The target was a CYTH domain-containing protein from Eubacteriales.

Target sequence: MEIERKFLVKSCPSDIEKYSFISMEQTYISTSPTIRLRRENEKFVLTVKGSGLLSREEFELEITKEQYDNLILKRETPFVVKKRYKIPLYDNLVAELDVYDGELKGLKTVEVEFNTESEANGFVSPSWFGEDVTMDRRYKNTSLSIYGIPK

Starting minibinder sequence: RRRRRRKLRKMMDKIEEALESSDDPPEAKAGVLEQLRQIFAQFDEEEDDDDDDDEDVEQLLDIMEDILKVIMEQLEERRRRRRRRRR

Here is the predicted structure of the unmutated complex.
Amino acid sequence: MEIERKFLVKSCPSDIEKYSFISMEQTYISTSPTIRLRRENEKFVLTVKGSGLLSREEFELEITKEQYDNLILKRETPFVVKKRYKIPLYDNLVAELDVYDGELKGLKTVEVEFNTESEANGFVSPSWFGEDVTMDRRYKNTSLSIYGIPK
Amino acid sequence: RRRRRRKLRKMMDKIEEALESSDDPPEAKAGVLEQLRQIFAQFDEEEDDDDDDDEDVEQLLDIMEDILKVIMEQLEERRRRRRRRRR
């Protein structure tokens, strides 16, 4: 079970470069059900997600490059390319700041994962977070990959 | 097409058997099995519509076969690592 909230970014932290990042390239071999292939630096990951917005069942499995290369032949979407920064917040929470590139260049989102829905609902976002888009399906990565940045 | 569904169901049975024979916690086993069943249920429900495009069904079957094969390979790798730790 994955419990997360997603926001647009009002302003990037001025010291973003002091944080490490993961280069990500992802595509979908199915959007319903959601079956995602992602490269994270040199790591390859298969993900299957259940339905939901705030809370979703999730199955995640690290796979080999050979497995990844064979599976991506069945991709249904363009690749989403982004860098993910992990920025510590209060209460051991972590902001996952995504800076998109390619066809989504200009988009920035930030996600925070929680252990419980109560913690998610009580979360007080930092001032650099923008609009809460957790319930806006247009900002799910499957929608972004197909339709681009919402207008 | 019915043969591919039987093959996929047999692969699911083997995954369930491998998980049941492991020392993993029951919660972890139930979680993996439930996720796989949910994927399979979505696939079976789409198949009930006989009017639909056969190419879409075949594509989903190909995807499911590849995914289940990858899962079986990774479960076998976990078994090898566990056996080596016991030595």

All structures and binding changes described here were computed from predicted interfaces, and none was measured.

The first candidate carried Q42Y/V70Y. In the binder, Gln42 on helix 2 rested against the target's Pro33, and Val70 on helix 3 against its Ile63, Gln67 and Leu71. With these mutations, predicted association deteriorated sharply, and no reliable binding arrangement emerged. The aromatic rings may have been too bulky, although neither could be blamed individually.

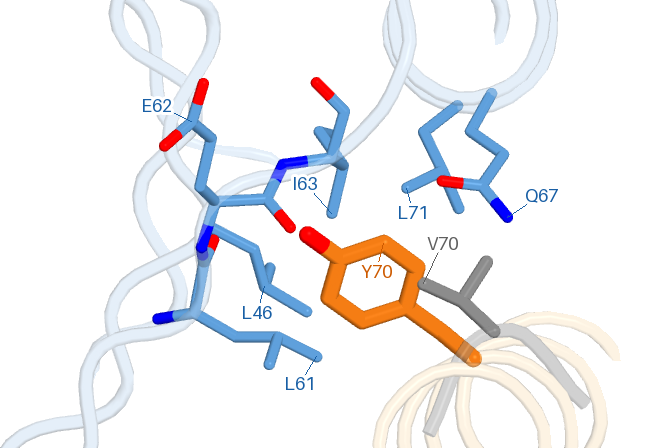
V70Y near the target's Ile63, Gln67 and Leu71, with the old side chain in gray, the new one in orange and target residues in blue. These views use one predicted model apiece and draw its polar contacts as dashes; some don't hold up in repeat predictions, and the text doesn't count them.

M11L/A30I altered residues on helices 1 and 2, neither in steady contact with the target. Binding was expected to stay about level with the incumbent. The new side chains also stayed off the interface, which probably explained their neutrality, although the binder's Ile39 and Leu60 now met the target's Pro33, and Ile67 its Leu46. The starting design was retained.

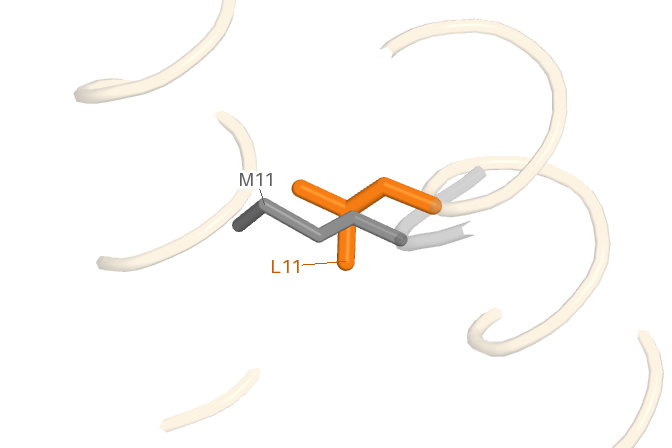
M11L, with no target residue close enough to be drawn.

E27P replaced a helix 2 glutamate that had no persistent target contact. With proline in place, the binder was predicted to bind better, and this candidate became the incumbent. Pro27 made no steady contact either, but the binder's Leu36 gained the target's Val48 and Phe59, and Ile39 gained Lys49, while Val70 lost the target's Ile63. Proline restricts the backbone and may have helped indirectly by positioning helix 2.

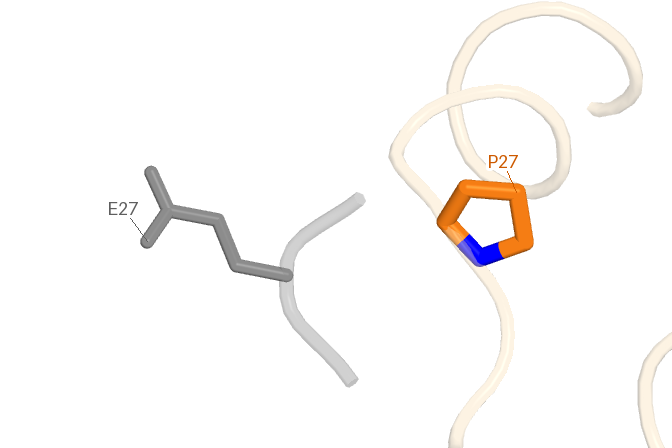
E27P, with no target residue within drawing distance.

V32I enlarged a helix 2 valine that lay against the target's Phe59. The model suggested that this hindered recognition. Ile32 still touched Phe59 but found no new partner, and the binder's Ile39 lost contact with the target's Glu58. The extra carbon may have nudged the helix without adding useful packing.

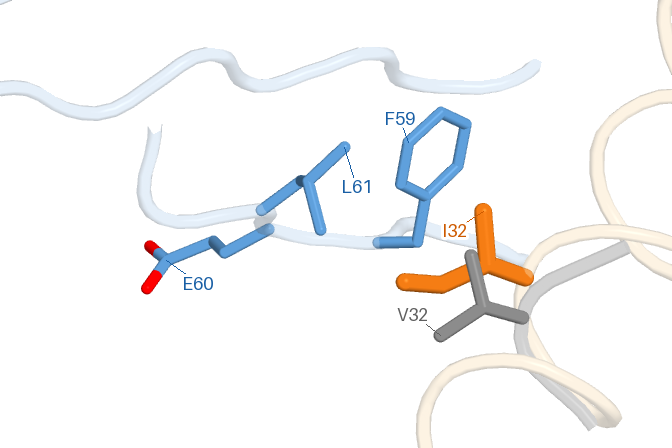
V32I beside the target's Phe59, Glu60 and Leu61.

D66G removed a helix 3 aspartate that formed a salt bridge with the target's Lys74. When introduced into the binder, it severely impaired modelled binding, and the complex could not be placed with confidence. Glycine offers no charge and tends to destabilize helices, so either effect could have contributed.

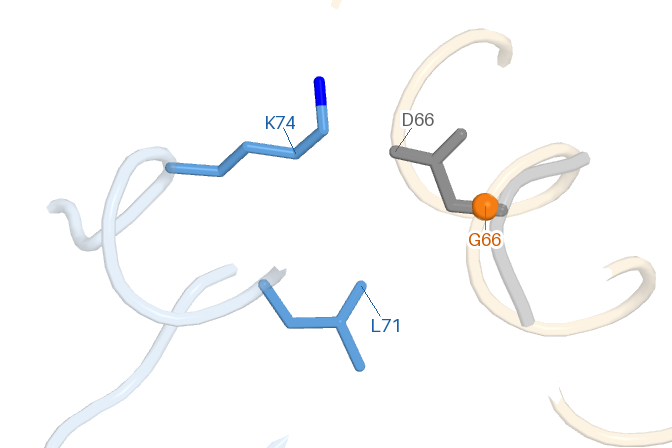
D66G near the target's Leu71 and Lys74.

I39L changed a helix 2 residue that lay across the target's Val48, Lys49, Gly50, Glu57 and Glu58. The model left affinity far lower than before and gave no dependable arrangement. Since leucine matches isoleucine in size and hydrophobicity, the site probably depended on shape, in particular on branching close to the backbone.

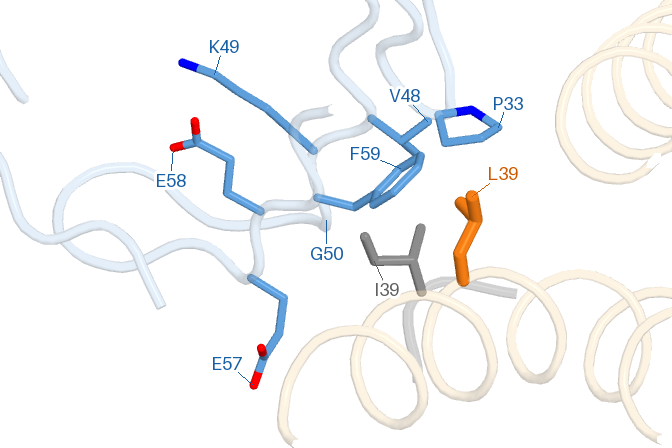
I39L among the target's Val48, Lys49, Gly50, Glu57 and Glu58.

I39W/I63F placed aromatic rings at that same position and at the binder's Ile63, on helix 3, which touched the target's Ile29 and Ile35. With this pair, computed association fell steeply, and the binder's placement became uncertain. Crowding was a plausible cause, but the contribution of each ring was unresolved.

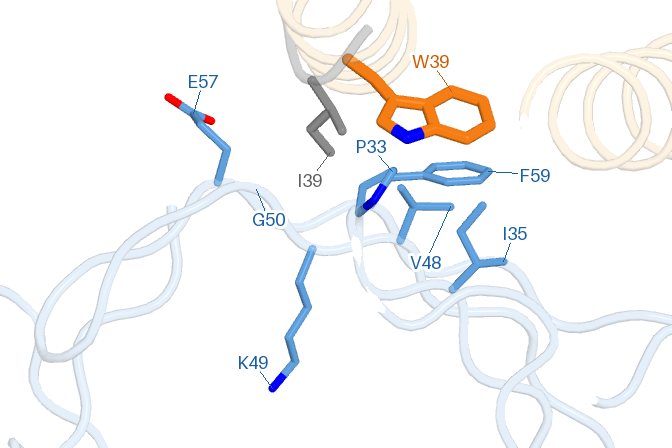
I39W near the target's Pro33, Val48, Gly50 and Phe59.

L60K/I63V changed two helix 3 residues: Leu60, which covered the target's Pro33, and Ile63, which met its Ile29 and Ile35. Binding was expected to decrease relative to the incumbent. Lys60 only grazed the target's Ser32, and Val63 kept Ile29 but lost Ile35. The binder's Ile39 and Val70 gained partners, but Ile39 lost the target's Glu58, and Gln74 lost a hydrogen bond to the backbone of the target's Glu62. Thinner hydrophobic coverage at either mutated position may have been responsible.

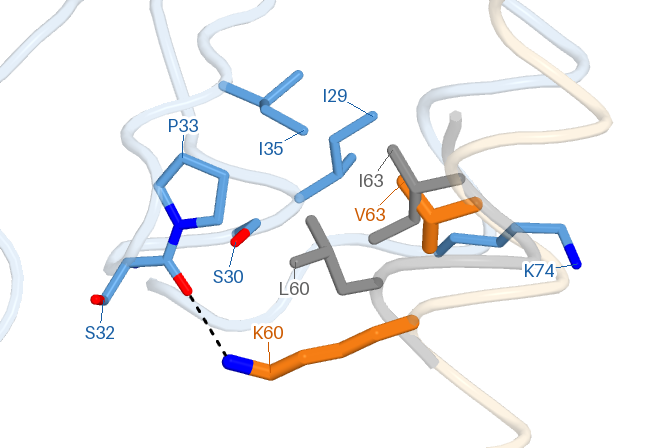
L60K/I63V near the target's Ile29, Ser32, Pro33 and Ile35.

I39M substituted a flexible, unbranched chain for the isoleucine spanning the target's Val48 to Gly50, Glu57 and Glu58. With methionine in place, the binder was predicted to bind worse, and no trustworthy complex was obtained. The decline was less severe than with leucine, but again suggested that hydrophobicity could not replace the shape of isoleucine.

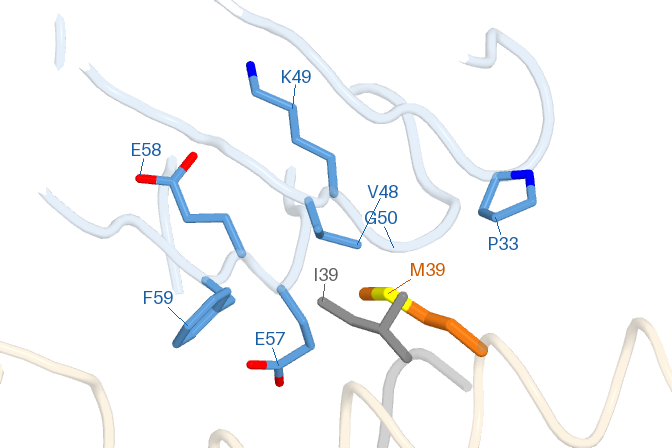
I39M beside the target's Val48, Lys49, Gly50 and Glu57.

K29R/Q59R introduced two arginines. The binder's Lys29, on helix 2, had only brushed the target's Leu61, and Gln59, on helix 3, had only brushed its Glu76. The model suggested enhanced recognition, and the pair joined E27P in the incumbent. Arg29 held no steady contact, whereas Arg59 lay against Glu76, formed a salt bridge with it and hydrogen-bonded to the backbone of the target's Ile29 and Lys74. Arginine's reach and multiple hydrogen-bond donors appeared to suit this site, although the two mutations were not tested separately.

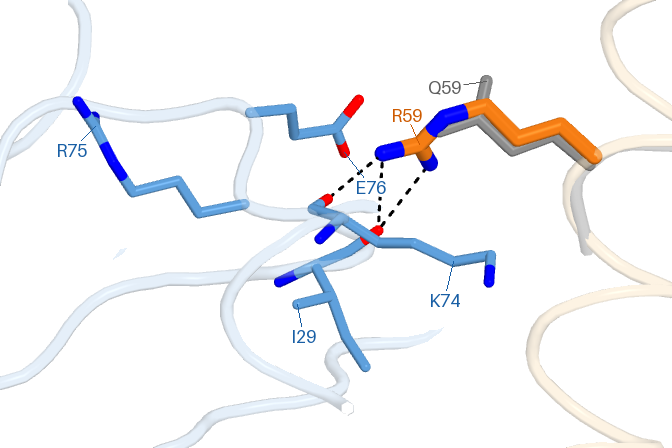
Q59R near the target's Ile29, Lys74, Arg75 and Glu76.

L60S put a small polar residue in place of the leucine against the target's Pro33. On its introduction, predicted binding was greatly impaired. Ser60 had no lasting target contact, and although the binder's Val70 gained the target's Leu71, Gln74 lost its hydrogen bond to the backbone of the target's Glu62. As with lysine, the likely cost was the loss of a nonpolar partner for the proline ring.

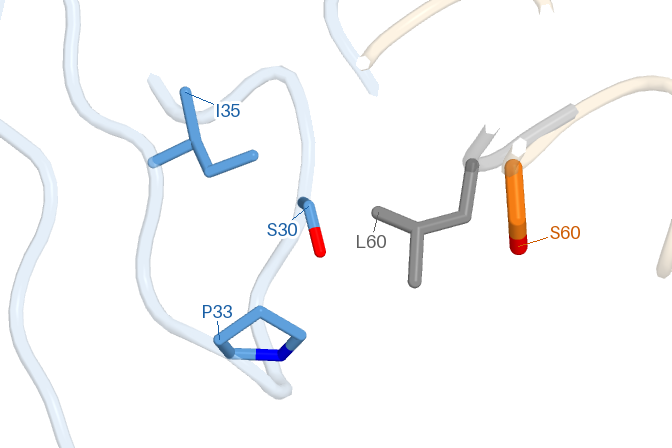
L60S near the target's Ser30, Pro33 and Ile35.

Q38A/L60F/V70A altered the binder's Gln38, marginally in contact with the target's Glu57, Leu60, on its Pro33, and Val70, on its Gln67. The model put affinity much lower than before and did not settle on a credible complex. Phenylalanine may have crowded one site, or alanine underfilled another, but the effects could not be separated.

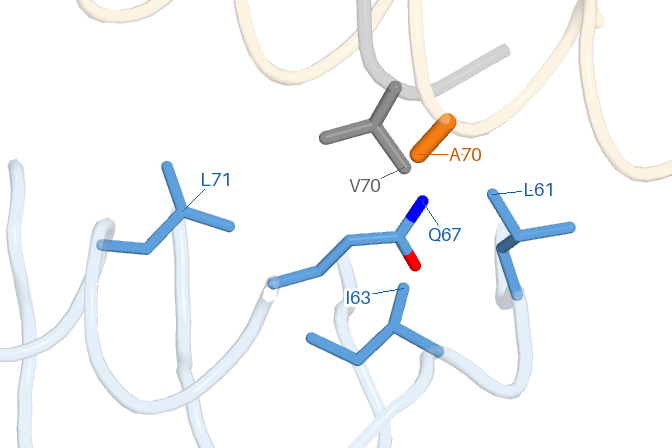
V70A near the target's Leu61, Ile63, Gln67 and Leu71.

Q42E/R59I/I63L changed the binder's Gln42, then hydrogen-bonded to the backbone of the target's Ser51, Arg59, engaged with its Ile29, Lys74 and Glu76, and Ile63, against its Ile29 and Ile35. With these mutations, modelled association worsened drastically, leaving the binding geometry in doubt. Isoleucine could supply none of the polar bonds of Arg59, a likely cost, though the other mutations may also have mattered.

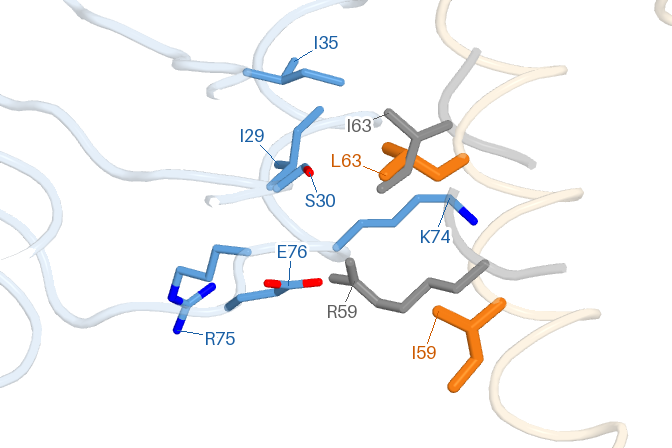
R59I/I63L near the target's Ile29, Ile35, Lys74 and Glu76.

V32I/I63V lengthened the binder's side chain on the target's Phe59 and shortened the one on its Ile29 and Ile35. Binding was expected to fall below that of the incumbent. Ile32 again reached only Phe59, while Val63 touched Ile29 and Lys74 but not Ile35. The binder's Val70 gained the target's Leu71, but Arg59 lost its hydrogen bond to the backbone of Lys74. The added contacts apparently failed to offset those lost.

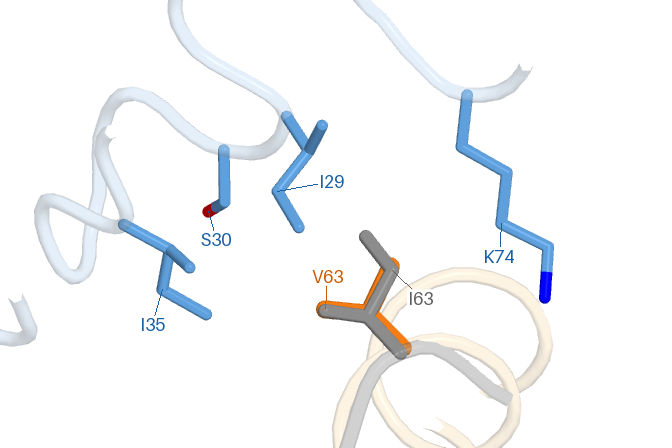
I63V among the target's Ile29, Ser30, Ile35 and Lys74.

I67K introduced a charge where the binder's Ile67, on helix 3, sat against the target's Ile35 and Leu46. With lysine in place, the binder was predicted to bind far worse and could not be positioned reliably. Burying a charge among these nonpolar side chains was probably costly.

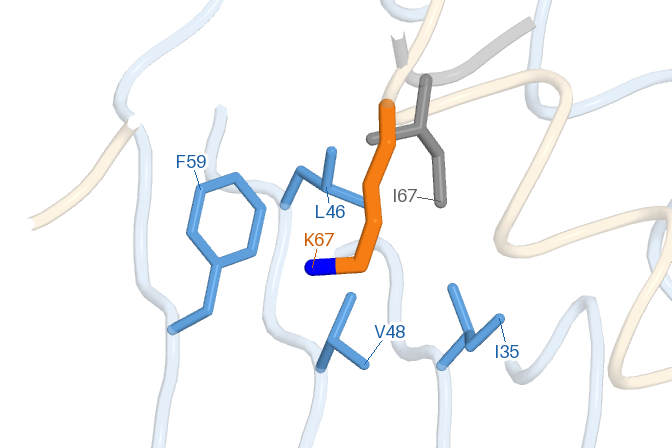
I67K facing the target's Ile35, Leu46, Val48 and Phe59.

I67G removed that same side chain from the target's Ile35 and Leu46 altogether. The model suggested that recognition was badly hindered, and the binding mode was undetermined. Glycine probably left a cavity and loosened the helix. Together, the two substitutions implied a need for nonpolar bulk here.

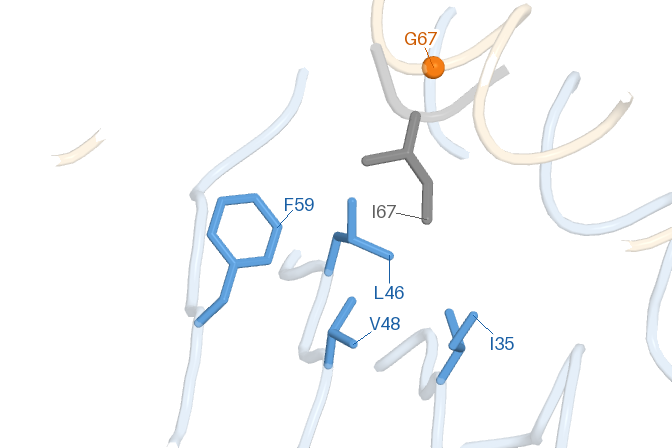
I67G near the target's Ile35, Leu46, Val48 and Phe59.

L36Y replaced a helix 2 leucine that leaned on the target's Phe59. When introduced, it impaired computed binding. Tyr36 lay against the target's Ile35 and Val48 instead. The binder's Val70 regained the target's Ile63, while Gln74 lost its backbone hydrogen bond to the target's Glu62. The larger ring may have shifted how the helices sat.

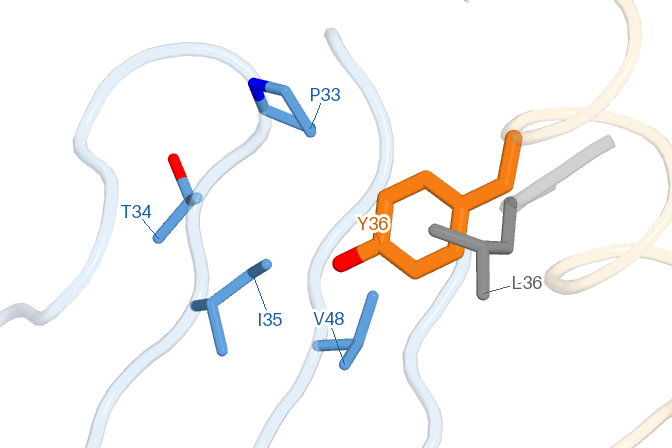
L36Y near the target's Pro33, Thr34, Ile35 and Val48.

I63E placed a carboxylate at the binder position touching the target's Ile29 and Ile35. Predicted affinity ended far lower than before, with no well-defined complex. Despite the target's nearby Lys74, the site was probably too hydrophobic to accommodate the charge.

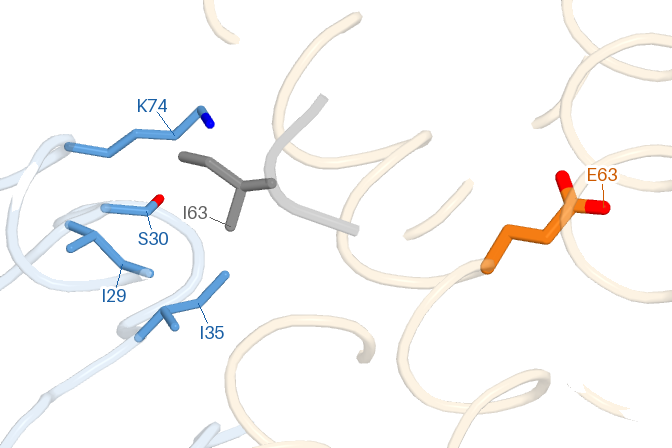
I63E near the target's Ile29, Ile35 and Lys74.

V32I/Q35L/I63V changed the binder's Val32, on the target's Phe59, Gln35, a helix 2 residue against its Glu58, and Ile63, on its Ile29 and Ile35. With these mutations, predicted association improved greatly, and the candidate became the incumbent. Leu35 packed against the target's Val48 and Phe59, and Ile32 now reached Val48 and Leu61 as well as Phe59. Val63 met the target's Ile29 and Lys74, and Val70 gained its Leu71. Because V32I/I63V had lowered predicted binding on the same incumbent, Q35L made the difference in this combination. Leucine probably completed a hydrophobic cluster in which the longer Ile32 could take part, but whether it would have helped alone was unknown.

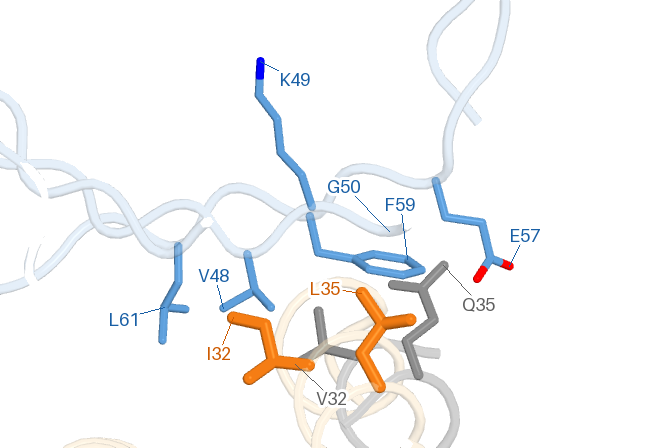
V32I/Q35L near the target's Val48, Phe59 and Leu61.

The best design overall carried E27P/K29R/V32I/Q35L/Q59R/I63V. It had a confidently modelled interface and was predicted to bind far better than the starting design.

Final sequence: RRRRRRKLRKMMDKIEEALESSDDPPPARAGILELLRQIFAQFDEEEDDDDDDDEDVERLLDVMEDILKVIMEQLEERRRRRRRRRR

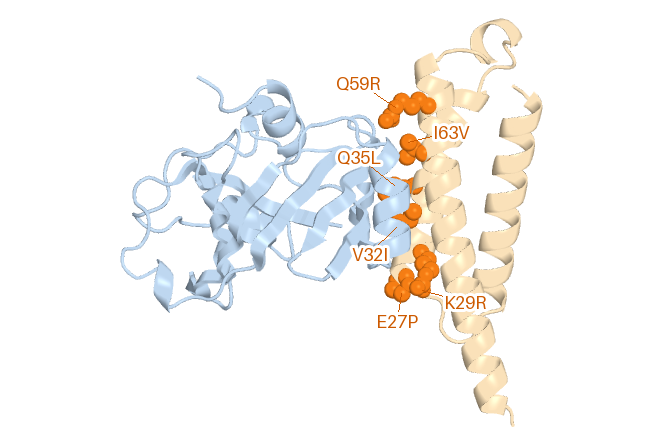
The final complex, with the target in pale blue, the binder in pale orange and side chains differing from the start as orange spheres.

Overall, the predictions favored closely fitted aliphatic side chains on two binder helices. On helix 2, these were Ile32 and Leu35 together over the target's Val48 and Phe59, with leucine preferred to tyrosine at position 36 and isoleucine to leucine or methionine at 39. Proline was favored at 27, outside the interface. On helix 3, the model favored Leu60 against the target's Pro33, isoleucine or, in the final combination, valine at 63 against its Ile29, and Ile67 against its Ile35 and Leu46.

The favored polar partners were the binder's Arg59 for the target's Glu76 and nearby backbone, and Asp66 for its Lys74. The binder's Val70, Glu73 and Gln74 also met the target's Gln67, although the latter two were never varied. The predictions argued against charged or small polar residues at the hydrophobic positions and against glycine at 66 or 67. Every candidate that added an aromatic ring at the interface also fared worse, though most carried other mutations.